Side-chain substitutions in a minibinder against Rhizobium MutT

A protein surface rich in charged side chains is awkward to bind. Water already solvates its glutamates, arginines and lysines well, and a partner has to compensate for the water it displaces. The site considered here, on the DNA mismatch repair protein MutT from Rhizobium, posed this problem: its charges were interspersed with nonpolar residues across helices, strands and loops.

Target sequence: MEKPTSDPQQPSQPQSQQIGAICMRSQADGPEVLMITTRDTRRWMIPKGWPIDGLTPQEVAEREAWEEAGVVGKVKRKVFGEFRYVKILSDGREIEPLVSVYLIKVRRRKKRFPEMAERNVIWMKPAEAARHVREPELRKLLLAVARRFGGHHDLSPS

Starting minibinder, 78 residues: QRFNYGGGADKLYADMQFFIEQYTKAVKELGISAADFSAAYRFVKHEMAPLLRQRPTADELREAIKALLREFLRQRRQ

Modelled complex:
């Protein structure tokens, strides 16, 4: 029996395109984003995963948000931004995936979801989330959520 | 314009939501426990795209999912 690891044993794309999702909701005092813990290091991160043959990046973002965080929501068509992170594979090789990040407007969060036993999932203010992630470029994206969605101006039409 | 509903990504978002709704109902109808939910999903998820391409009604999709879930349950009893 193989125990799940954080290390993808067989990335079909070793040069490292991944797709991620910033799942957001509106609150009276500004937006919140959904953060999950990684399986092995228990660090805060956004939902993300490898490309899936036959699916668009938006579809992958939607699927990863569901599988890892229980999110049902509307993915925005346009990429929001990108970040890189360092991943050490099980054989010791180091890769640096580039994660293309899509926004998802969360409509529901299901209590039962595929990875519920493996993930802590919390809503955070974007500035708080930015303080908890290790990737500088991801911090910038999370802070950009705060700036773009922190009031009622300019949120609806884009 | 915000989202462009119709073909492409908008259609597939609706397809994913449709699948999740019917999967959740199928799980409830068969009494699949919380402990088995994740394993049941992993068993079924590879059939999501093929099933949706058939353009099923809600009842057709749910019954197809239930057939897969019955096979999942049968394999776990072995």
């Amino acid at each position: 029996m193989e125990k799940p690891t954080s290390d993808p044993q067989q990335p079909s794309q070793p040069q490292s395109q991944q797709i991620g999702a910033i799942c957001m909701r509106s609150q009276a005092d500004g937006p919140e984003v959904l953060m999950i813990t990684t399986r092995d290091t228990r660090r805060w991160m956004i939902p993300k995963g490898w490309p899936i043959d036959g699916l668009t990046p938006q579809e992958v973002a939607e699927r990863e948000a569901w599988e890892e965080a229980g999110v049902v929501g509307k993915v925005k068509r346009k990429v929001f931004g990108e970040f890189r992170y360092v991943k050490i594979l099980s054989d010791g090789r180091e890769i640096e995936p580039l994660v293309s990040v899509y926004l998802i407007k969360v409509r529901r969060r299901k209590k039962r979801f595929p990875e519920m036993a493996e993930r802590n999932v919390i809503w955070m203010k974007p500035a708080e989330a930015a303080r908890h992630v290790r990737e500088p470029e991801l911090r910038k994206l999370l802070l950009a959520v705060a700036r773009r969605f922190g009031g009622h101006h300019d949120l609806s039409p884009s | 314009q915000r989202f462009n509903y119709g073909g492409g990504a908008d259609k597939l978002y609706a397809d994913m939501q449709f699948f999740i709704e019917q999967y959740t109902k199928a799980v409830k109808e068969l009494g699949i426990s919380a402990a088995d939910f994740s394993a049941a999903y992993r068993f079924v998820k590879h059939e999501m795209a093929p099933l949706l391409r058939q353009r099923p009604t809600a009842d057709e999709l749910r019954e197809a999912i239930k057939a897969l879930l019955r096979e999942f349950l049968r394999q776990r009893r072995q």

All structures and outcomes described here were predicted by computation, and none was checked at the bench. Each mutant was made from the best design up to that point, called the incumbent, and compared with it. Target residues are identified as such, and all other residues belong to the binder.

1. Y41D, in helix 2, ranked worse than the starting design. The substitution exchanged a large aromatic side chain for a short, negatively charged one. Neither version could be placed reliably on the target, so no particular contact explained the decline. Y41 was retained.

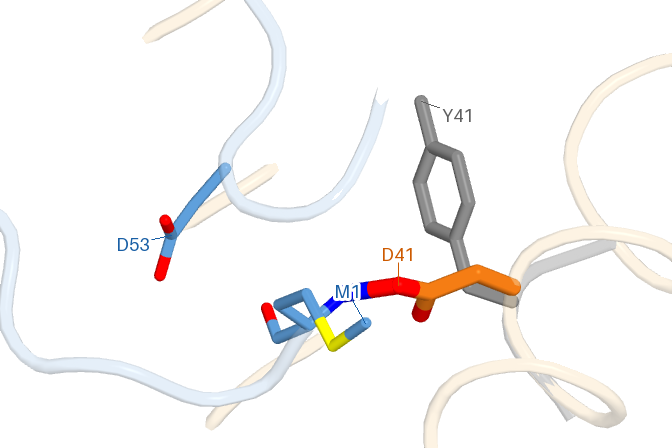
Y41D is shown with target M1 and D53, with the old side chain in gray, the new one in orange and the target's residues in blue. Throughout, dashed lines are the polar contacts of just the one model drawn; some don't hold up in repeat predictions, and the text doesn't count them.

2. S38F, also in helix 2, was predicted to impair binding. A small hydroxyl-bearing side chain gave way to a bulky nonpolar ring. The ring may have been hard to accommodate, but the binding geometry was uncertain both before and after. The starting design remained the incumbent.

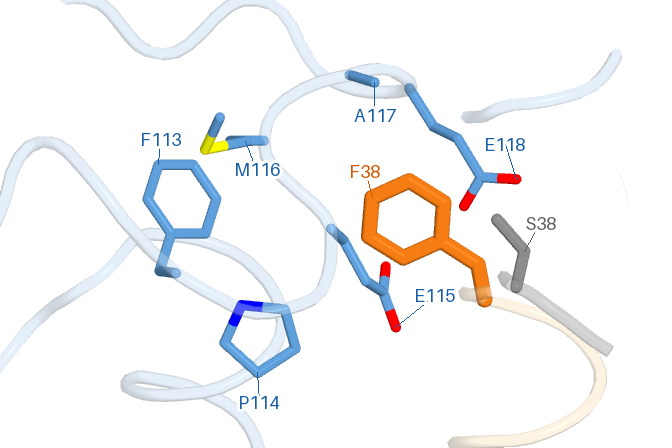
S38F is shown with the target stretch from F113 to E118.

3. The loop mutant I32W was a poorer predicted binder. Tryptophan kept the position hydrophobic while making it much larger and flatter. Again there was no dependable model of either complex from which to read a cause, and the substitution was dropped.

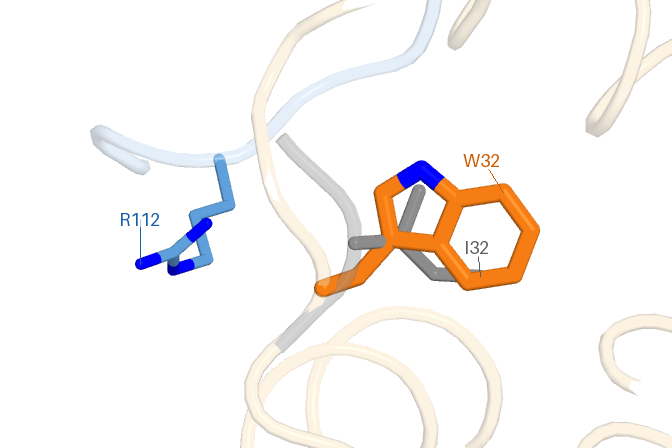
I32W appears alongside target R112.

4. F3V, in the loop near the N terminus, left predicted binding about the same. The new valine made no persistent contact with the target, which suggested that this position had little to do with the interface. With no gain to carry forward, the incumbent kept F3.

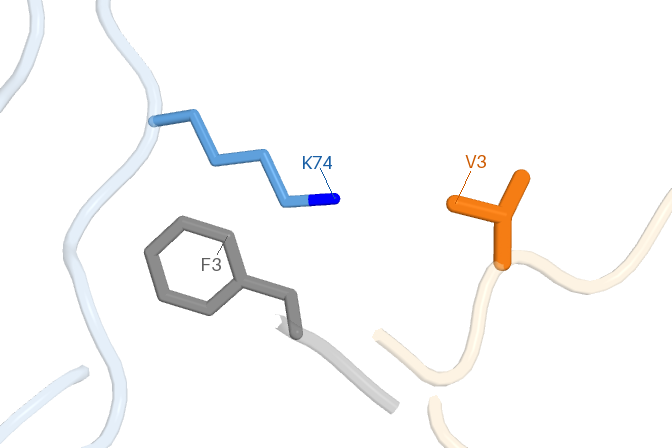
F3V is drawn with target K74.

5. S38A, in helix 2, was predicted to boost binding greatly, and this mutant became the incumbent. The binder now adopted a well-defined position, with A38 resting against target E118. Alanine favors a helix more than serine does, and it can approach another surface without stripping water from a hydroxyl. Since phenylalanine had ranked below serine, being nonpolar was evidently not enough: the position seemed to need a small side chain as well.

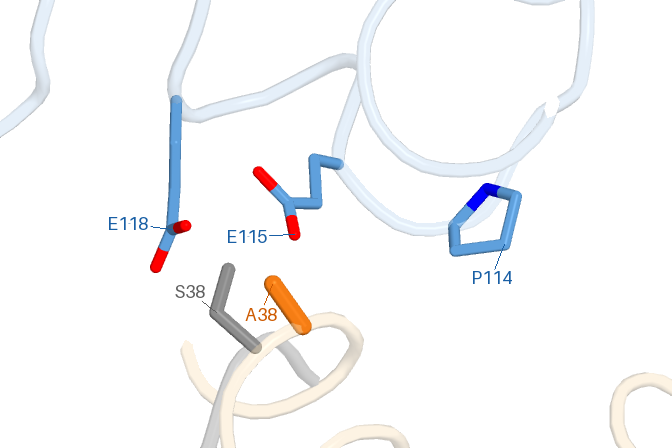
S38A is shown with target P114, E115 and E118.

6. T24Q+K45H, with one substitution in helix 1 and one in helix 2, ranked far worse. In the incumbent, T24 had no lasting contact with the target, whereas K45 formed a salt bridge with target E67 and a backbone hydrogen bond to target R63. The mutant could no longer be positioned with confidence. Histidine is shorter than lysine and mostly uncharged at neutral pH, so loss of the salt bridge was a plausible cause, although the two substitutions were not tested separately. Neither was kept.

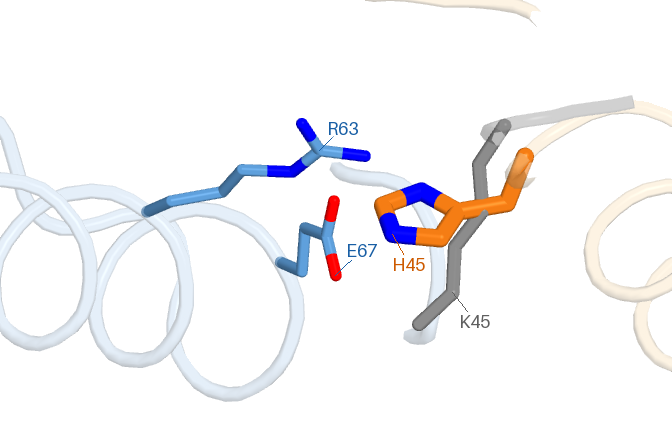
K45H is shown with target R63 and E67.

7. M48R, in helix 2, gave a far poorer predicted binder and was discarded. M48 had lain against target R63, and with arginine in its place no reliable complex emerged. Methionine's flexible, uncharged chain is well suited to lying along an arginine. The substitution would have brought two positive charges together, which probably disfavored that arrangement.

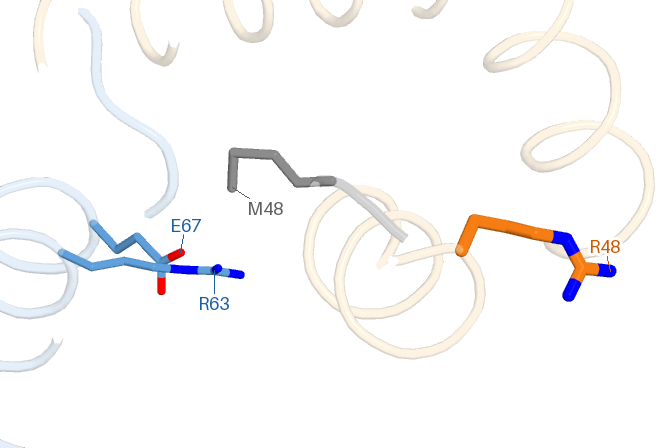
M48R appears with target R63 and E67.

8. M16D, in helix 1, was predicted to diminish binding sharply. M16 had nestled against R63 and W66 on a target helix, while the mutant had no settled binding geometry. Aspartate might seem a natural partner for an arginine, but it lacks methionine's reach and offers a tryptophan ring little nonpolar surface. Nearby target glutamates may also have repelled it. M16 stayed.

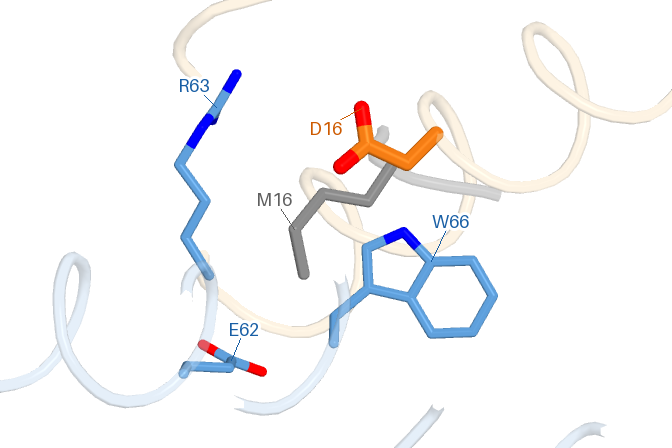
M16D is drawn with target E62, R63 and W66.

9. Y13L+R42E, altering helix 1 and helix 2 respectively, was a far poorer predicted binder. Y13 had fitted against target E62, V72 and G73 and hydrogen-bonded to the backbone of that glycine. R42 had formed a salt bridge with target E118 while also touching target R39, despite their like charges. Leucine has no hydroxyl to offer the target backbone, and glutamate would turn the salt bridge into a repulsion. Either change, or both, could have explained why the mutant lacked a well-defined position on the target. The incumbent was unchanged.

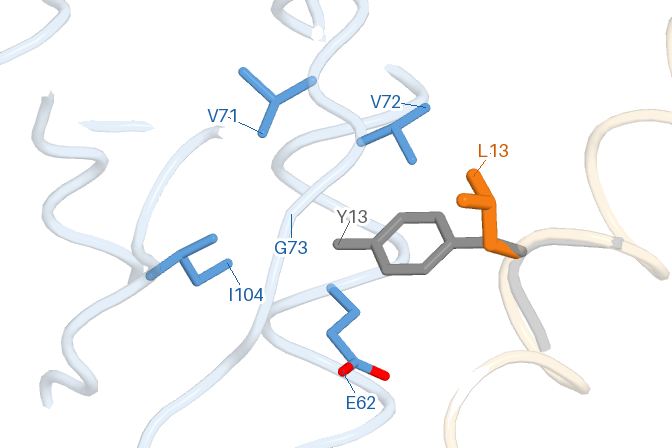
Y13L is shown with target E62, V71, V72, G73 and I104.

10. With L12Y in helix 1, the design ranked far worse. Tyrosine touched target E59 and E62 just as leucine had, but the binder shifted. D10 lost its salt bridge with target R107, Y13 lost its hydrogen bond to the backbone of target G73, and Q17 left target W66. New contacts, of Y13 with target K74 and R107 and of Q17 with target V72, did not compensate. The larger ring probably pushed helix 1 out of alignment with its polar partners, and L12 was retained.

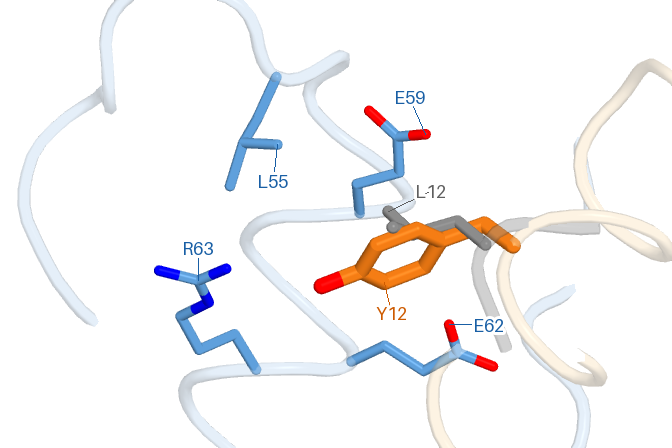
L12Y appears with target L55, E59, E62 and R63.

11. I20V, further along helix 1, was predicted to impair binding severely and was not kept. I20 had sat against target W66 and P114, a nonpolar patch among the charges. Valine is only one carbon smaller, yet the mutant could not be placed reliably. The likely inference was that this position needed enough bulk to reach those two rings.

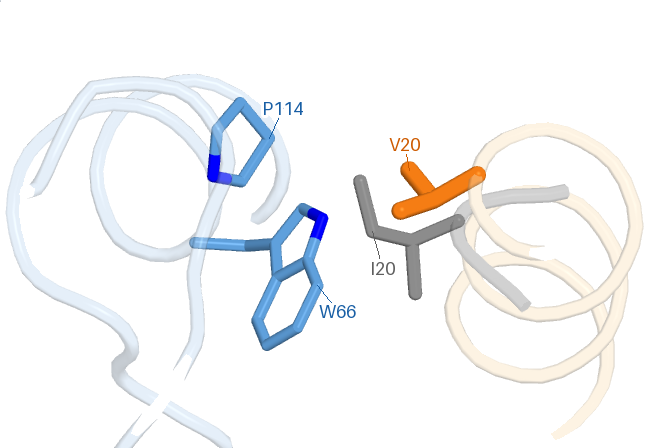
I20V is shown with target W66 and P114.

12. Y5F, in the N-terminal loop, ranked about level with the incumbent. Neither tyrosine nor phenylalanine engaged the target consistently, so removing the hydroxyl presumably cost nothing at the interface. Elsewhere, L12 lost its contact with target E62 without an evident penalty. The incumbent kept Y5.

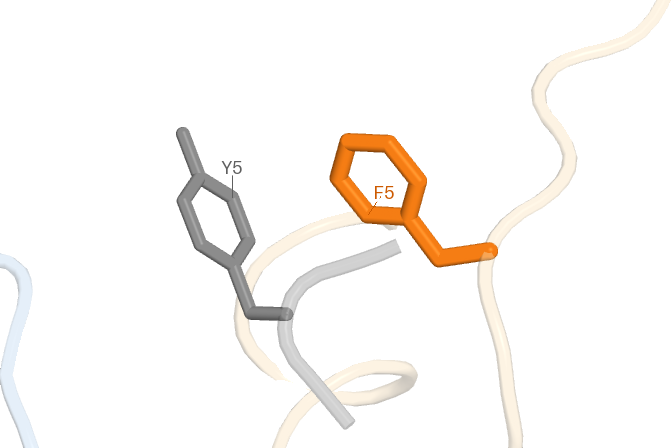
Y5F is shown with no target residue close enough to be drawn.

13. L12S, in helix 1, made a much poorer predicted binder and was set aside. Leucine's packing against target E59 and E62 was replaced by a hydrogen bond from serine to the latter, and the binder moved. Y13 gained contacts with target K74 and R107, and E21 formed a salt bridge with target R108. However, D10 separated from target R107, while Y13 lost both its contact with target E62 and its hydrogen bond to target G73. A larger and a smaller residue had thus broken the same polar links, suggesting that leucine acted as a spacer of suitable size.

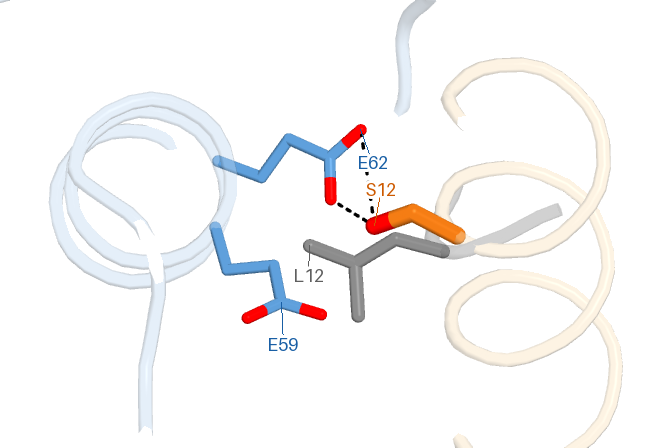
L12S is drawn with target E59 and E62.

14. F3Q+A49V, combining an N-terminal loop substitution with one in helix 2, was predicted to improve binding. Position 3 had no regular target partner before or after. A49 had none either, but V49 reached target L55, and the binder shifted so that Y41 hydrogen-bonded to target E67. The new hydrophobic contact was an attractive explanation, particularly as F3V had been neutral, but A49V was never tested alone and a contribution from Q3 remained possible. Both substitutions joined S38A in the incumbent.

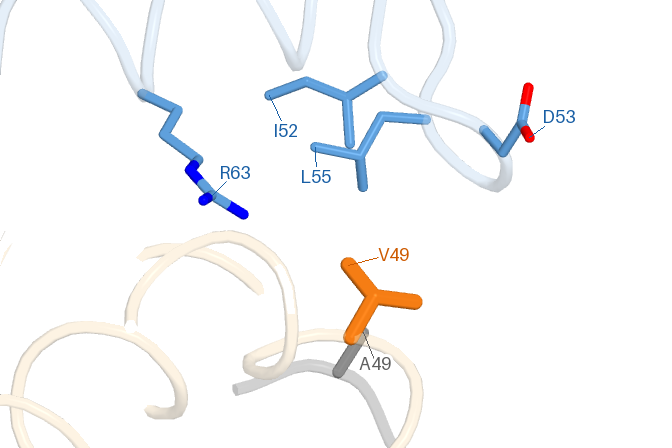
A49V is shown with target I52, D53, L55 and R63.

15. I20F, in helix 1, yielded a better predicted binder and was carried forward. Phenylalanine preserved the contacts with target W66 and P114 and extended them to R112 and F113 in the target loop. Its broad ring apparently covered more of this patch than isoleucine could. That reading agreed with I20V, in which reducing the side chain had been costly.

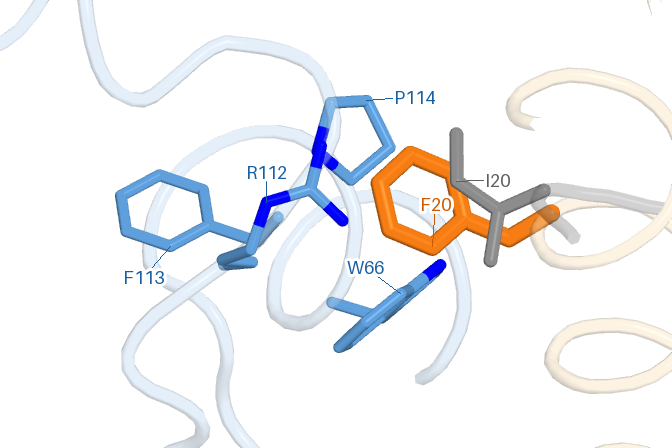
I20F appears with target W66, R112, F113 and P114.

16. M48Y, in helix 2, ranked worse than the incumbent. Tyrosine lay against target R63 as methionine had, so the contacts alone did not explain the difference. Taken with M48R, the result suggested a preference for a side chain that was both uncharged and flexible. M48 was retained.

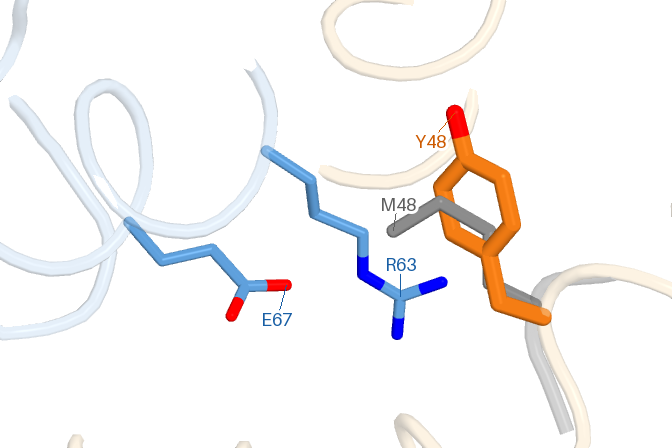
M48Y is drawn with target R63 and E67.

The best design of the series was F3Q+I20F+S38A+A49V. It ranked far better than the starting design, and its interface was predicted with confidence.

Final sequence: QRQNYGGGADKLYADMQFFFEQYTKAVKELGISAADFAAAYRFVKHEMVPLLRQRPTADELREAIKALLREFLRQRRQ

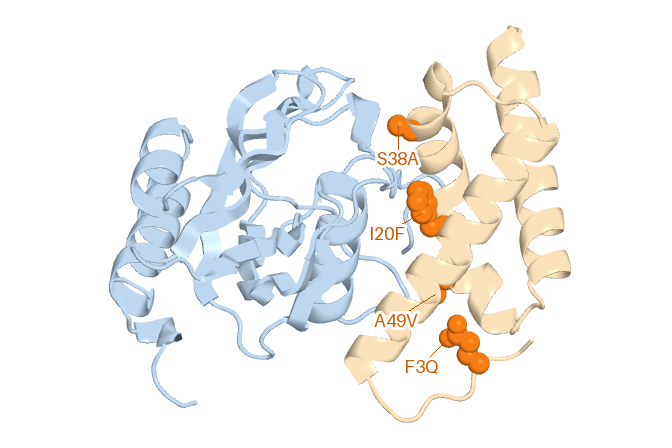
The whole final complex is shown with the target in pale blue, the binder in pale orange and the side chains that differ from the start as orange spheres.

Overall, the predictions favored two helices bearing closely fitted nonpolar side chains, supported by specific polar links. On helix 1, they preferred a medium-sized leucine at position 12 against target E59 and E62, methionine at 16 against target R63 and W66, and an aromatic ring at 20 over target W66 and the target loop from R112 to P114. Y13 supplied both packing and a hydrogen bond to the backbone of target G73. D10 paired with target R107, and Q17 touched target W66 and hydrogen-bonded to target K110, although neither of these binder positions was varied.

On helix 2, the predictions favored a small alanine at 38 beside target E118, tyrosine at 41 against target E67 and P114, and flexible methionine at 48 along target R63. The best design also had positive charges at 42 and 45, opposite target E118 and E67 respectively, and valine at 49 against target L55, though the evidence for those three came from double mutants. Loop positions 3 and 5 seemed to matter little.

The changes to avoid, by these predictions, were aspartate at 16 or 41, arginine or tyrosine at 48, serine or a bulky ring at 12 or 38, and a smaller side chain at 20. Even on this highly charged target, the modelled interface depended heavily on uncharged side chains whose size and shape matched the space available.